# Fitting a minibinder to an ABC transporter ATPase

How can a small helical protein cover exposed hydrophobic side chains while satisfying the charges scattered among them? This site, on the ATPase component of a bacterial ABC-type nitrate/sulfonate/bicarbonate transport system, mixes leucines and phenylalanines with acidic and basic residues.

Target sequence: MSTIEFRRATKRFAVRDSGRRGTTTEFTALSEVDLTIRSGEFLVLVGPSGCGKSTLLDLLGGLSRPNSGEVLVDGVPVTGPGLDRGIVFQQYALLPWRTALANVEFGLEAKRVPRSERSARARDYLALVGLTGFERRYPHELSGGMKQRVAIARSLAYDPAVLLMDEPFAALDAQTRETLQDELLRIWAKTRKTILFITHSIDEAVYLGQRVAVMTSRPGRIKEILDIPPVDDNGGDPRSAPEFVRYRHLVWELLRDEVAKAQAAERRGTVSRERERTPHAPVPGPASARAVSSGGATAAGRDSSVAGAGEPFEKNVSFEKNASLEKNASSEKKVSGVGHYR

Starting 94-residue minibinder: MTKKERLDMIEQMIEDAESTDEYIEVYKEMLDFVYDNLDIYKYVIGFEWIRNAIQKALEDDPDEDAKLQLIWAMIRDLMEILLSLMRKDIEAQQ

Folding the sequences together gives this model.
């Protein structure tokens, strides 16, 4: 099990002006972030849109380096990506040409685990996430909730000490999300991994986190860390318990000014987002509730154009265009842009 | 073309990219280089991370240029770190 430390971590990006080569503006995503995540702790990070939550996760993942300060795992600086950290993304990041079993095996293959052992372990992790019997299904044959269960199993199967989760349930309907939250807590209790979980949902943060870290608006800092005592008992729905409602309100109060600052900055046209999209962020405040039913909008369990792809990794990966961009007529004068996959 | 020349070309492609489609082309070139010259399993986490960032750029509103420029800056940062690791591993072969 591993302790995570951010020590005065600062991250800046050079953002280019449109149409002017060599002209850049400095964007500060994180400013002197101090955060310790204890070994075996489930810590949730919450903040307004564009506050640098995902940048902080990128630093821990080793795919970004701080401009100053440090990011440490067990006192050792993070210098690059590694299999000691498991990642669960909002959009699953499953390999579409691999079955569920083969997706879960992938990290074990990278660790050179013998074939018989990795197959047995991968099946055990599929069972752990409630997918016994789905080993031979491809991602396009799975529901969104089932795809996320495969992604969780994949991230666990090679035994990372740390799990990084980037809004892993944001695209799911409310019932599926609540089911997976309960499953994640059960898995965490069994595996005792150190978890950094990123969300814009206050309800999710209070339900999952042993502690909830609240970030400021950009540039991101830790505003406050709130201890969430274990309040769930069999008195009914935990989300209706008075203690849950109280802590939800406390988190909401901490976020209120930061959401207002973020919205004011966005109205001025300041570059404020790092990874969050503007519409329907689940952060409480003026943002409306998002349409949860969008996940089932098409009856098309129809295969994408990736049918027949045989490559073991990514050459035939399609990049999905967001269906919400349907404002663009299909006959726009785009020259075959995103449709050129191979 | 030498391995060093290919890596230099990829670095230039990162610097020159001005659209999400161009970042997709960089990603494919990096992936091809690793398949040709390195152990793909050492790089899987890095490529998954870059792929996710590109997917986020495709899902963003294309009319919000400032947001896209930031996402592209983040993609460049990811790609430069992975390119640095590729250079190290090529040097270690020599």
């Amino acid at each position: 099990m591993s302790t995570i430390e951010f020590r005065r971590a600062t991250k800046r990006f050079a953002v280019r002006d449109s149409g002017r080569r060599g002209t850049t503006t400095e964007f500060t995503a994180l400013s002197e972030v101090d955060l310790t995540i204890r070994s075996g702790e489930f810590l949730v990070l919450v903040g307004p849109s564009g506050c640098g939550k995902s940048t902080l996760l990128d630093l821990l993942g080793g795919l970004s380096r701080p401009n100053s300060g440090e990011v440490l795992v067990d006192g050792v600086p993070v210098t690059g990506p590694g299999l000691d950290r498991g990642i669960v993304f909002q959009q699953y990041a499953l390999l579409p040409w691999r079955t569920a079993l083969a997706n879960v095996e992938f990290g074990l293959e990278a660790k050179r685990v013998p074939r018989s052992e990795r197959s047995a372990r991968a099946r055990d992790y599929l069972a752990l996430v409630g997918l016994t019997g789905f080993e031979r299904r491809y991602p396009h044959e799975l529901s969104g909730g089932m795809k996320q269960r495969v992604a969780i199993a994949r991230s666990l199967a090679y035994d990372p000490a740390v799990l990084l989760m980037d809004e892993p349930f944001a695209a799911l309907d409310a019932q599926t999300r609540e089911t997976l939250q309960d499953e994640l807590l059960r898995i965490w209790a069994k595996t005792r991994k150190t978890i950094l979980f990123i969300t814009h949902s206050i309800d999710e943060a209070v339900y999952l986190g042993q502690r909830v870290a609240v970030m400021t608006s950009r540039p991101g800092r830790i505003k406050e860390i709130l201890d969430i005592p274990p309040v769930d008992d069999n008195g009914g729905d935990p989300r209706s318990a008075p203690e849950f409602v109280r802590y939800r309100h406390l988190v909401w109060e901490l976020l209120r000014d930061e959401v207002a600052k973020a919205q004011a900055a966005e109205r001025r046209g300041t570059v404020s987002r790092e990874r969050e999209r503007t519409p329907h962020a689940p952060v409480p405040g003026p943002a409306s509730a998002r349409a949860v039913s969008s996940g089932g909008a098409t009856a098309a369990g129809r295969d994408s154009s990736v049918a027949g792809a045989g490559e073991p990794f990514e050459k035939n990966v399609s990049f999905e265009k967001n269906a919400s961009l349907e404002k663009n007529a299909s006959s726009e004068k785009k020259v075959s842009g995103v449709g050129h996959y191979r | 073309m030498t391995k060093k020349e290919r890596l230099d070309m990829i670095e230039q492609m990162i610097e020159d990219a001005e659209s999400t489609d161009e970042y997709i082309e960089v990603y494919k070139e990096m992936l091809d280089f690793v398949y040709d010259n390195l152990d793909i399993y050492k790089y899987v986490i890095g490529f998954e991370w870059i792929r996710n960032a590109i997917q986020k750029a495709l899902e963003d509103d294309p009319d919000e240029d400032a947001k896209l420029q930031l996402i592209w800056a983040m993609i460049r940062d990811l790609m430069e770190i992975l390119l640095s690791l590729m250079r190290k591993d090529i040097e270690a072969q020599q």

All structures and binding outcomes here are computational estimates, and none has been measured. Each step compares a variant with the parent, the best design so far.

## 1. Positions 21 and 56

What happens with serine in place of binder Asp21 and glutamine in place of Lys56?

Prediction: The variant scores far below the parent, which stays. Asp21, in helix 2, has no stable target contact, whereas Lys56, in helix 3, forms a salt bridge with target Asp166. The variant cannot be reliably placed on the target. Losing that charge pair is a plausible cause, but the mutations are not tested separately.

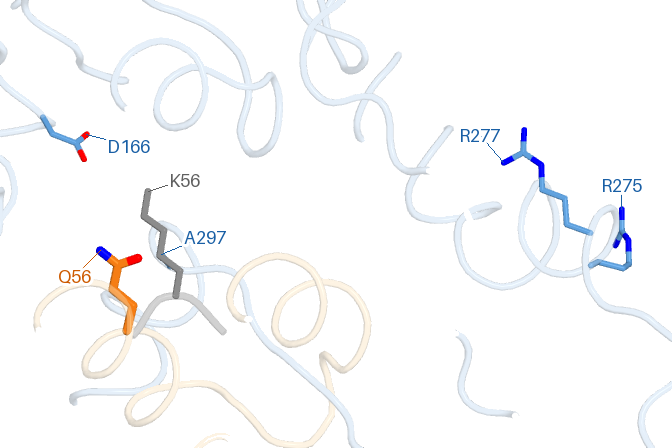
Glutamine (orange) in place of binder Lys56 (gray), with target residues including Asp166 in blue. These views use one predicted model apiece and draw its polar contacts as dashes; the text counts only contacts that most of the models share.

## 2. Position 31

How does glutamine in place of Leu31, in binder helix 2, fare?

Prediction: The modelled interface improves, and Gln31 is carried forward. Leucine rests against target Phe313, Glu314 and Lys315, while glutamine finds no lasting partner and the binder shifts. These contacts do not explain the gain.

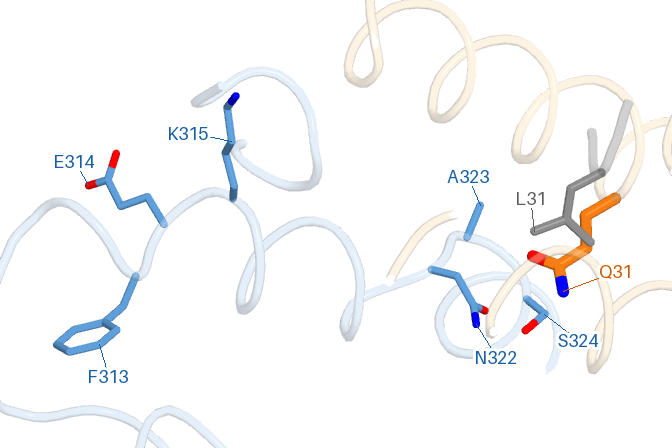
Glutamine in place of binder Leu31, with target Phe313, Glu314 and Lys315.

## 3. Positions 59 and 70

What follows from serine in place of binder Glu59 and tyrosine in place of Leu70?

Prediction: The pair is expected to reduce affinity and is dropped. Position 59, in helix 3, only grazes the target in either form. Leu70, in helix 4, contacts target Phe13, Val15, Phe27 and Glu276. In a shifted pose, tyrosine keeps both phenylalanines and hydrogen-bonds to target Thr55, which may not repay the lost packing, although either mutation could be responsible.

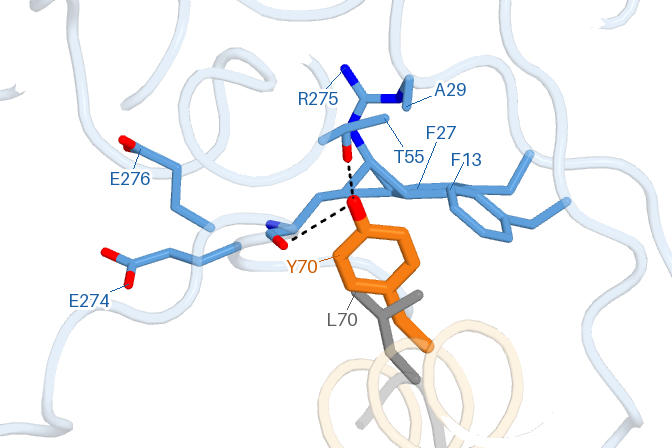
Tyrosine in place of binder Leu70, with target Phe13, Phe27 and Thr55.

## 4. Position 70

What about methionine in place of binder Leu70?

Prediction: This variant is predicted to bind far worse, so leucine stays. The binder moves, and of leucine's target partners methionine retains only Phe27. Hydrophobicity alone seems insufficient, and leucine's compact, branched shape may fit better.

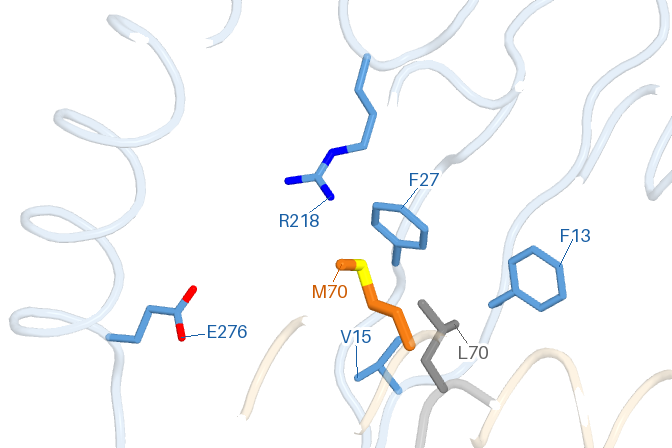
Methionine in place of binder Leu70, with target Phe13, Val15 and Phe27.

## 5. Position 76

What is the effect of tyrosine in place of Arg76, in binder helix 4?

Prediction: It underperforms severely in silico and is discarded. Arg76 hydrogen-bonds to the backbone of target Ala14 and lies against target Arg16, despite their like charges. Tyrosine would remove that repulsion, yet yields no dependable pose. Arginine's reach and hydrogen bonding probably outweigh the electrostatic cost.

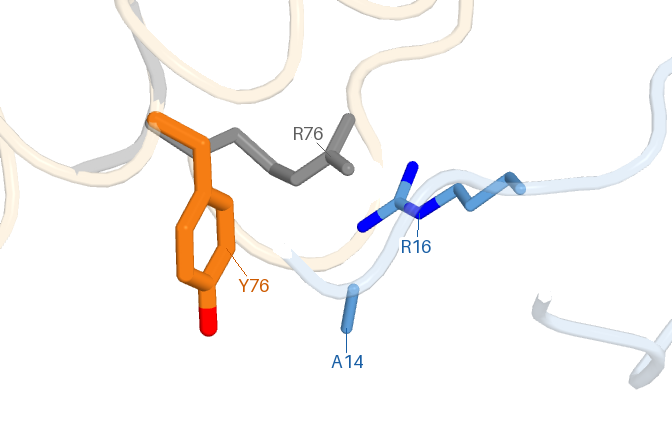
Tyrosine in place of binder Arg76, overlaid on the parent's pose, with target Ala14 and Arg16.

## 6. Positions 35 and 45

How does the binder respond to threonine in place of Tyr35 and glutamate in place of Ile45?

Prediction: It scores far below the parent, and neither mutation is kept. In the parent, Tyr35 of helix 2 has no persistent contact, while Ile45 of helix 3 covers target Pro81 and Leu83. No trustworthy pose emerges for the variant. Burying a carboxylate on that nonpolar patch is the likelier problem, though Thr35 may contribute.

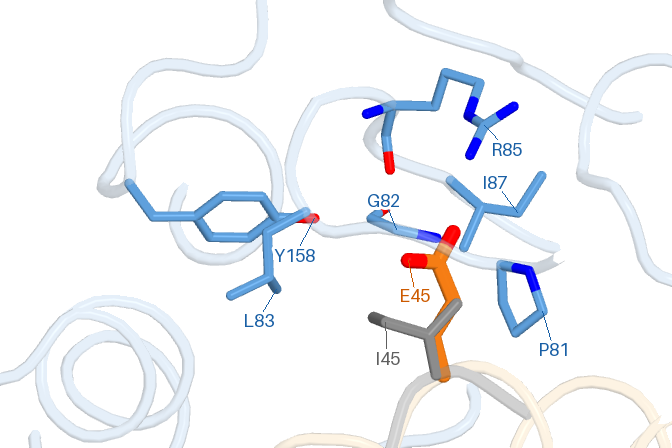
Glutamate in place of binder Ile45, overlaid on the parent's pose, with target Pro81 and Leu83.

## 7. Position 49

What does phenylalanine in place of Trp49, in binder helix 3, do?

Prediction: It is expected to enhance affinity, and Phe49 joins the parent. Both rings contact target Leu57, Asp58, Gly61, Leu63, Ile87 and Phe89. As the pose adjusts, binder Ile45, Leu78 and Leu82 gain contacts with target Ile87, Asp58 and Leu63, respectively. The smaller ring may let its neighbours settle closer.

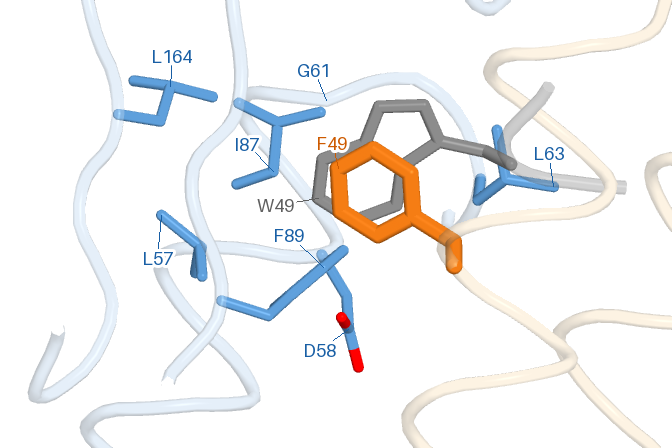
Phenylalanine in place of binder Trp49, with target Leu57, Leu63, Ile87 and Phe89.

## 8. Position 82

How does tyrosine in place of Leu82, in binder helix 4, compare?

Prediction: The modelled interface deteriorates sharply, so Leu82 remains. Leucine touches target Leu63, but tyrosine meets target Pro81. Despite new contacts elsewhere, binder Ile45 loses target Pro81 and Ile87, and binder Phe49 loses target Asp58. The bulky ring appears to displace helix 3.

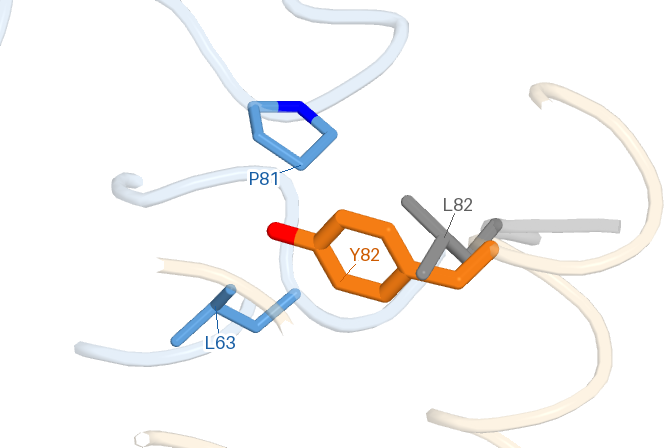
Tyrosine in place of binder Leu82, with target Leu63 and Pro81.

## 9. Positions 55 and 82

What comes of lysine in place of binder Gln55 and valine in place of Leu82?

Prediction: Computed binding is about the same, and the parent stands. In helix 3, lysine keeps target Gln91 but trades glutamine's packing and backbone hydrogen bond with target Glu320 for contact with Phe319. Valine only brushes target Leu63, and binder Tyr41 gains a hydrogen bond to target Arg98. Position 82 seems to tolerate a smaller residue, though effects may cancel.

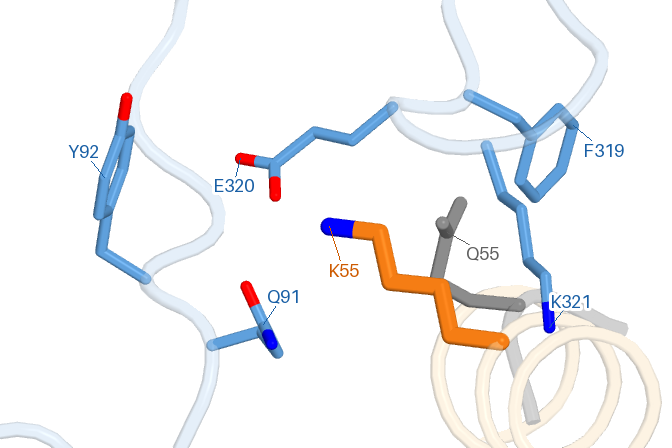
Lysine in place of binder Gln55, with target Gln91, Phe319 and Glu320.

## 10. Positions 15 and 48

What if the binder has aspartate in place of Glu15 and lysine in place of Glu48?

Prediction: It is predicted to bind far worse and is set aside. Glu15, in helix 1, makes a backbone hydrogen bond to target Arg16, and Glu48, in helix 3, pairs with target Arg154. The variant's placement is uncertain. Lysine would turn that salt bridge into repulsion, a likely cause that this double mutation cannot isolate.

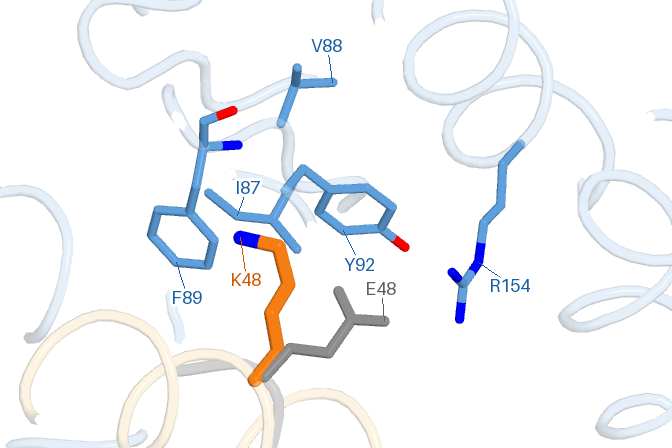
Lysine in place of binder Glu48, overlaid on the parent's pose, with target Phe89 and Arg154.

## 11. Positions 52 and 74

How do methionine in place of binder Asn52 and lysine in place of Met74 perform?

Prediction: Together they score far below the parent and are dropped. Met52, in helix 3, keeps target Phe89 and adds Gln91. Lys74, in helix 4, keeps target Phe13 and hydrogen-bonds to Ser54. However, the binder shifts and its Ile45 loses target Pro81. That loss, or partial burial of lysine's charge, may outweigh the additions.

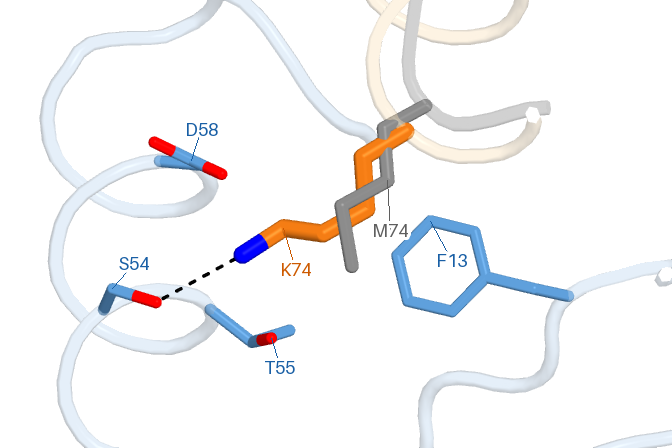
Lysine in place of binder Met74, with target Phe13 and Ser54.

## 12. Position 64

What results from aspartate in place of Glu64, in a binder loop?

Prediction: The variant scores level with the parent, which is retained. Glutamate has no regular partner, and the shorter aspartate just skims target Arg273. Binder Asp65 loses its hydrogen bond to target Ser18 without evident cost.

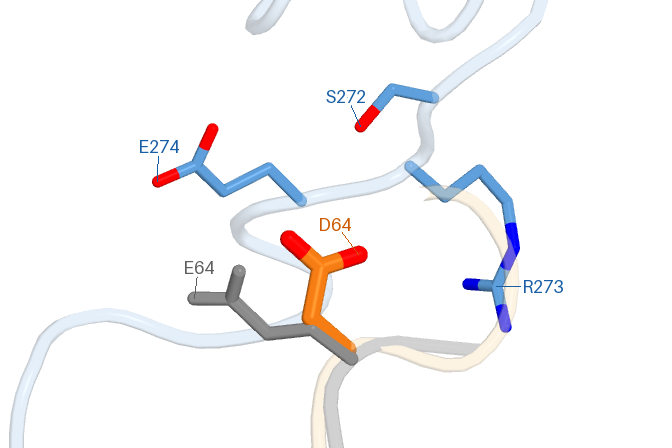
Aspartate in place of binder Glu64, with target Ser272, Arg273 and Glu274.

## 13. Position 41

Where does methionine in place of Tyr41, in binder helix 3, rank?

Prediction: Expected affinity is essentially unchanged, and tyrosine stays. Methionine preserves packing against target Phe106, Glu109 and Ala110, giving up Ala309 and the hydrogen bond to Glu109. This suggests that packing matters more here than the hydroxyl.

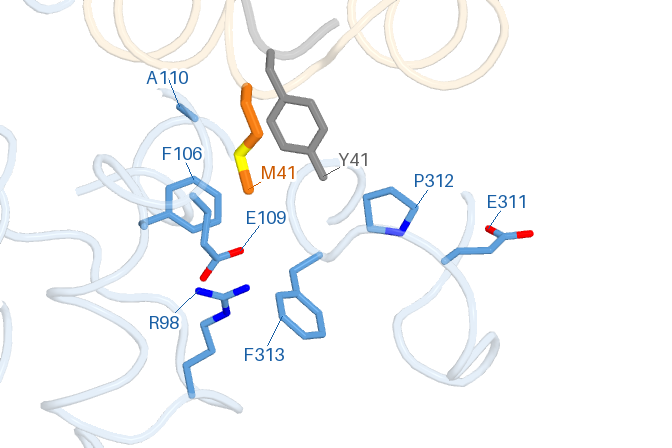
Methionine in place of binder Tyr41, with target Phe106, Glu109 and Ala110.

## 14. Position 63

What does glutamine in place of Asp63, in a binder loop, do?

Prediction: It performs about equally in silico and is not adopted. Although the pose moves, neither side chain consistently engages the target, so this charge seems dispensable.

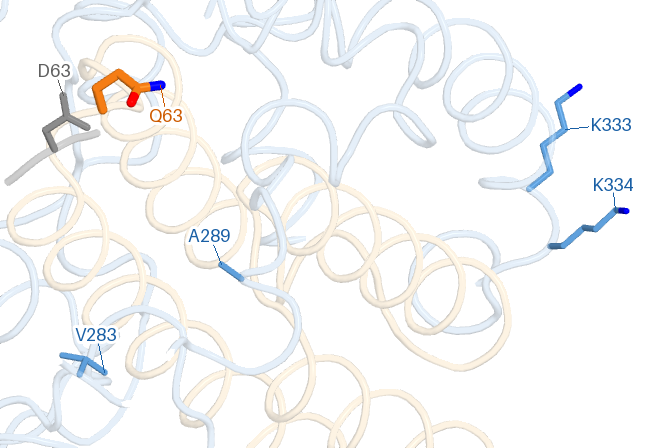
Glutamine in place of binder Asp63, with target Val283, Ala289, Lys333 and Lys334.

## 15. Positions 60 and 78

What happens with valine in place of binder Asp60 and lysine in place of Leu78?

Prediction: The pair outperforms the parent in silico, and both are carried forward. Loop residue Asp60 grazes target Leu325, while valine has no steady partner. In helix 4, lysine keeps leucine's packing against target Asp58 and Leu63 and adds a salt bridge to Asp58. Its hydrocarbon stem and charged tip plausibly suit this mixed surface, though neither mutation is tested alone.

The pose also shifts. Binder Gln69 and Ile81 gain target Arg16 and Ser64, while binder Asp65, Leu70 and Leu82 lose target Ser18, Phe13 and Leu63, respectively.

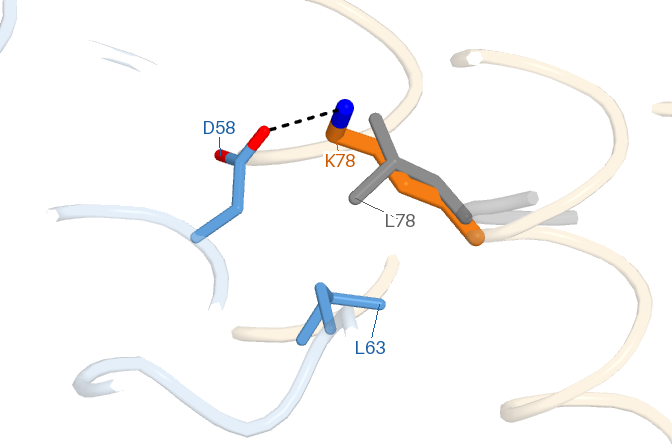
Lysine in place of binder Leu78, with target Asp58 and Leu63.

## 16. Position 32

How does glutamate in place of Asp32, in binder helix 2, fare?

Prediction: Modelled binding holds steady, and the parent is kept. Aspartate forms a salt bridge with target Lys315, whereas the longer glutamate, in a shifted pose, has no lasting contact. That bridge apparently contributes little.

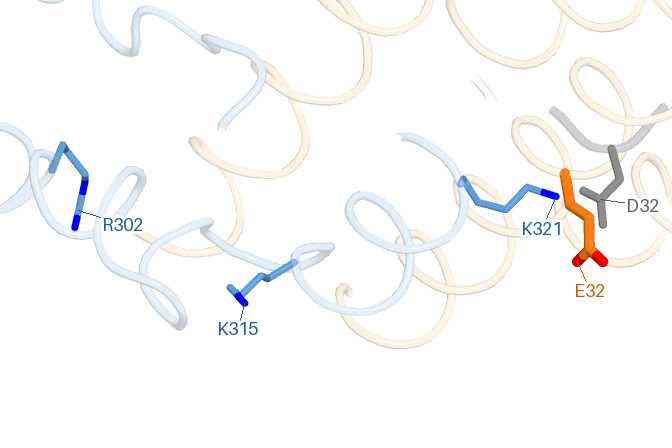
Glutamate in place of binder Asp32, with target Arg302, Lys315 and Lys321.

## What this target wants

The best design comes from step 15. It carries Gln31, Phe49, Val60 and Lys78, and is predicted to bind far better than the start, with a confidently modelled interface.

Final sequence: MTKKERLDMIEQMIEDAESTDEYIEVYKEMQDFVYDNLDIYKYVIGFEFIRNAIQKALEVDPDEDAKLQLIWAMIRDKMEILLSLMRKDIEAQQ

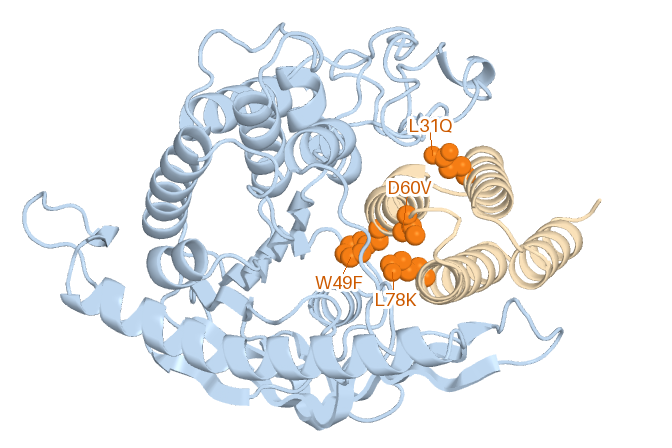
The final complex, with the target pale blue, the binder pale orange and side chains that differ from the start as orange spheres.

The predictions favor an interface carried by binder helices 3 and 4. Nonpolar Ile45 covers target Pro81, Leu83 and Ile87, and phenylalanine suits position 49 better than tryptophan. Binder Leu70 and Met74 supply hydrophobic contact with target Phe27 and Phe13. In binder helix 2, glutamine is preferred to leucine at 31, for unclear reasons.

Around this core, the models favor matched charges: binder Glu48, Lys56 and Lys78 face target Arg154, Asp166 and Asp58, though each is tested only in a double mutation. Binder Arg76, which hydrogen-bonds to the target backbone, is worth keeping, while positions 32, 41, 63 and 64 tolerate the replacements tried.

The predictions argue against methionine at binder position 70 and tyrosine at 76 or 82 and, less certainly, against tyrosine at 70, charge at 45 or 74, and removing or reversing the charges at 56 and 48.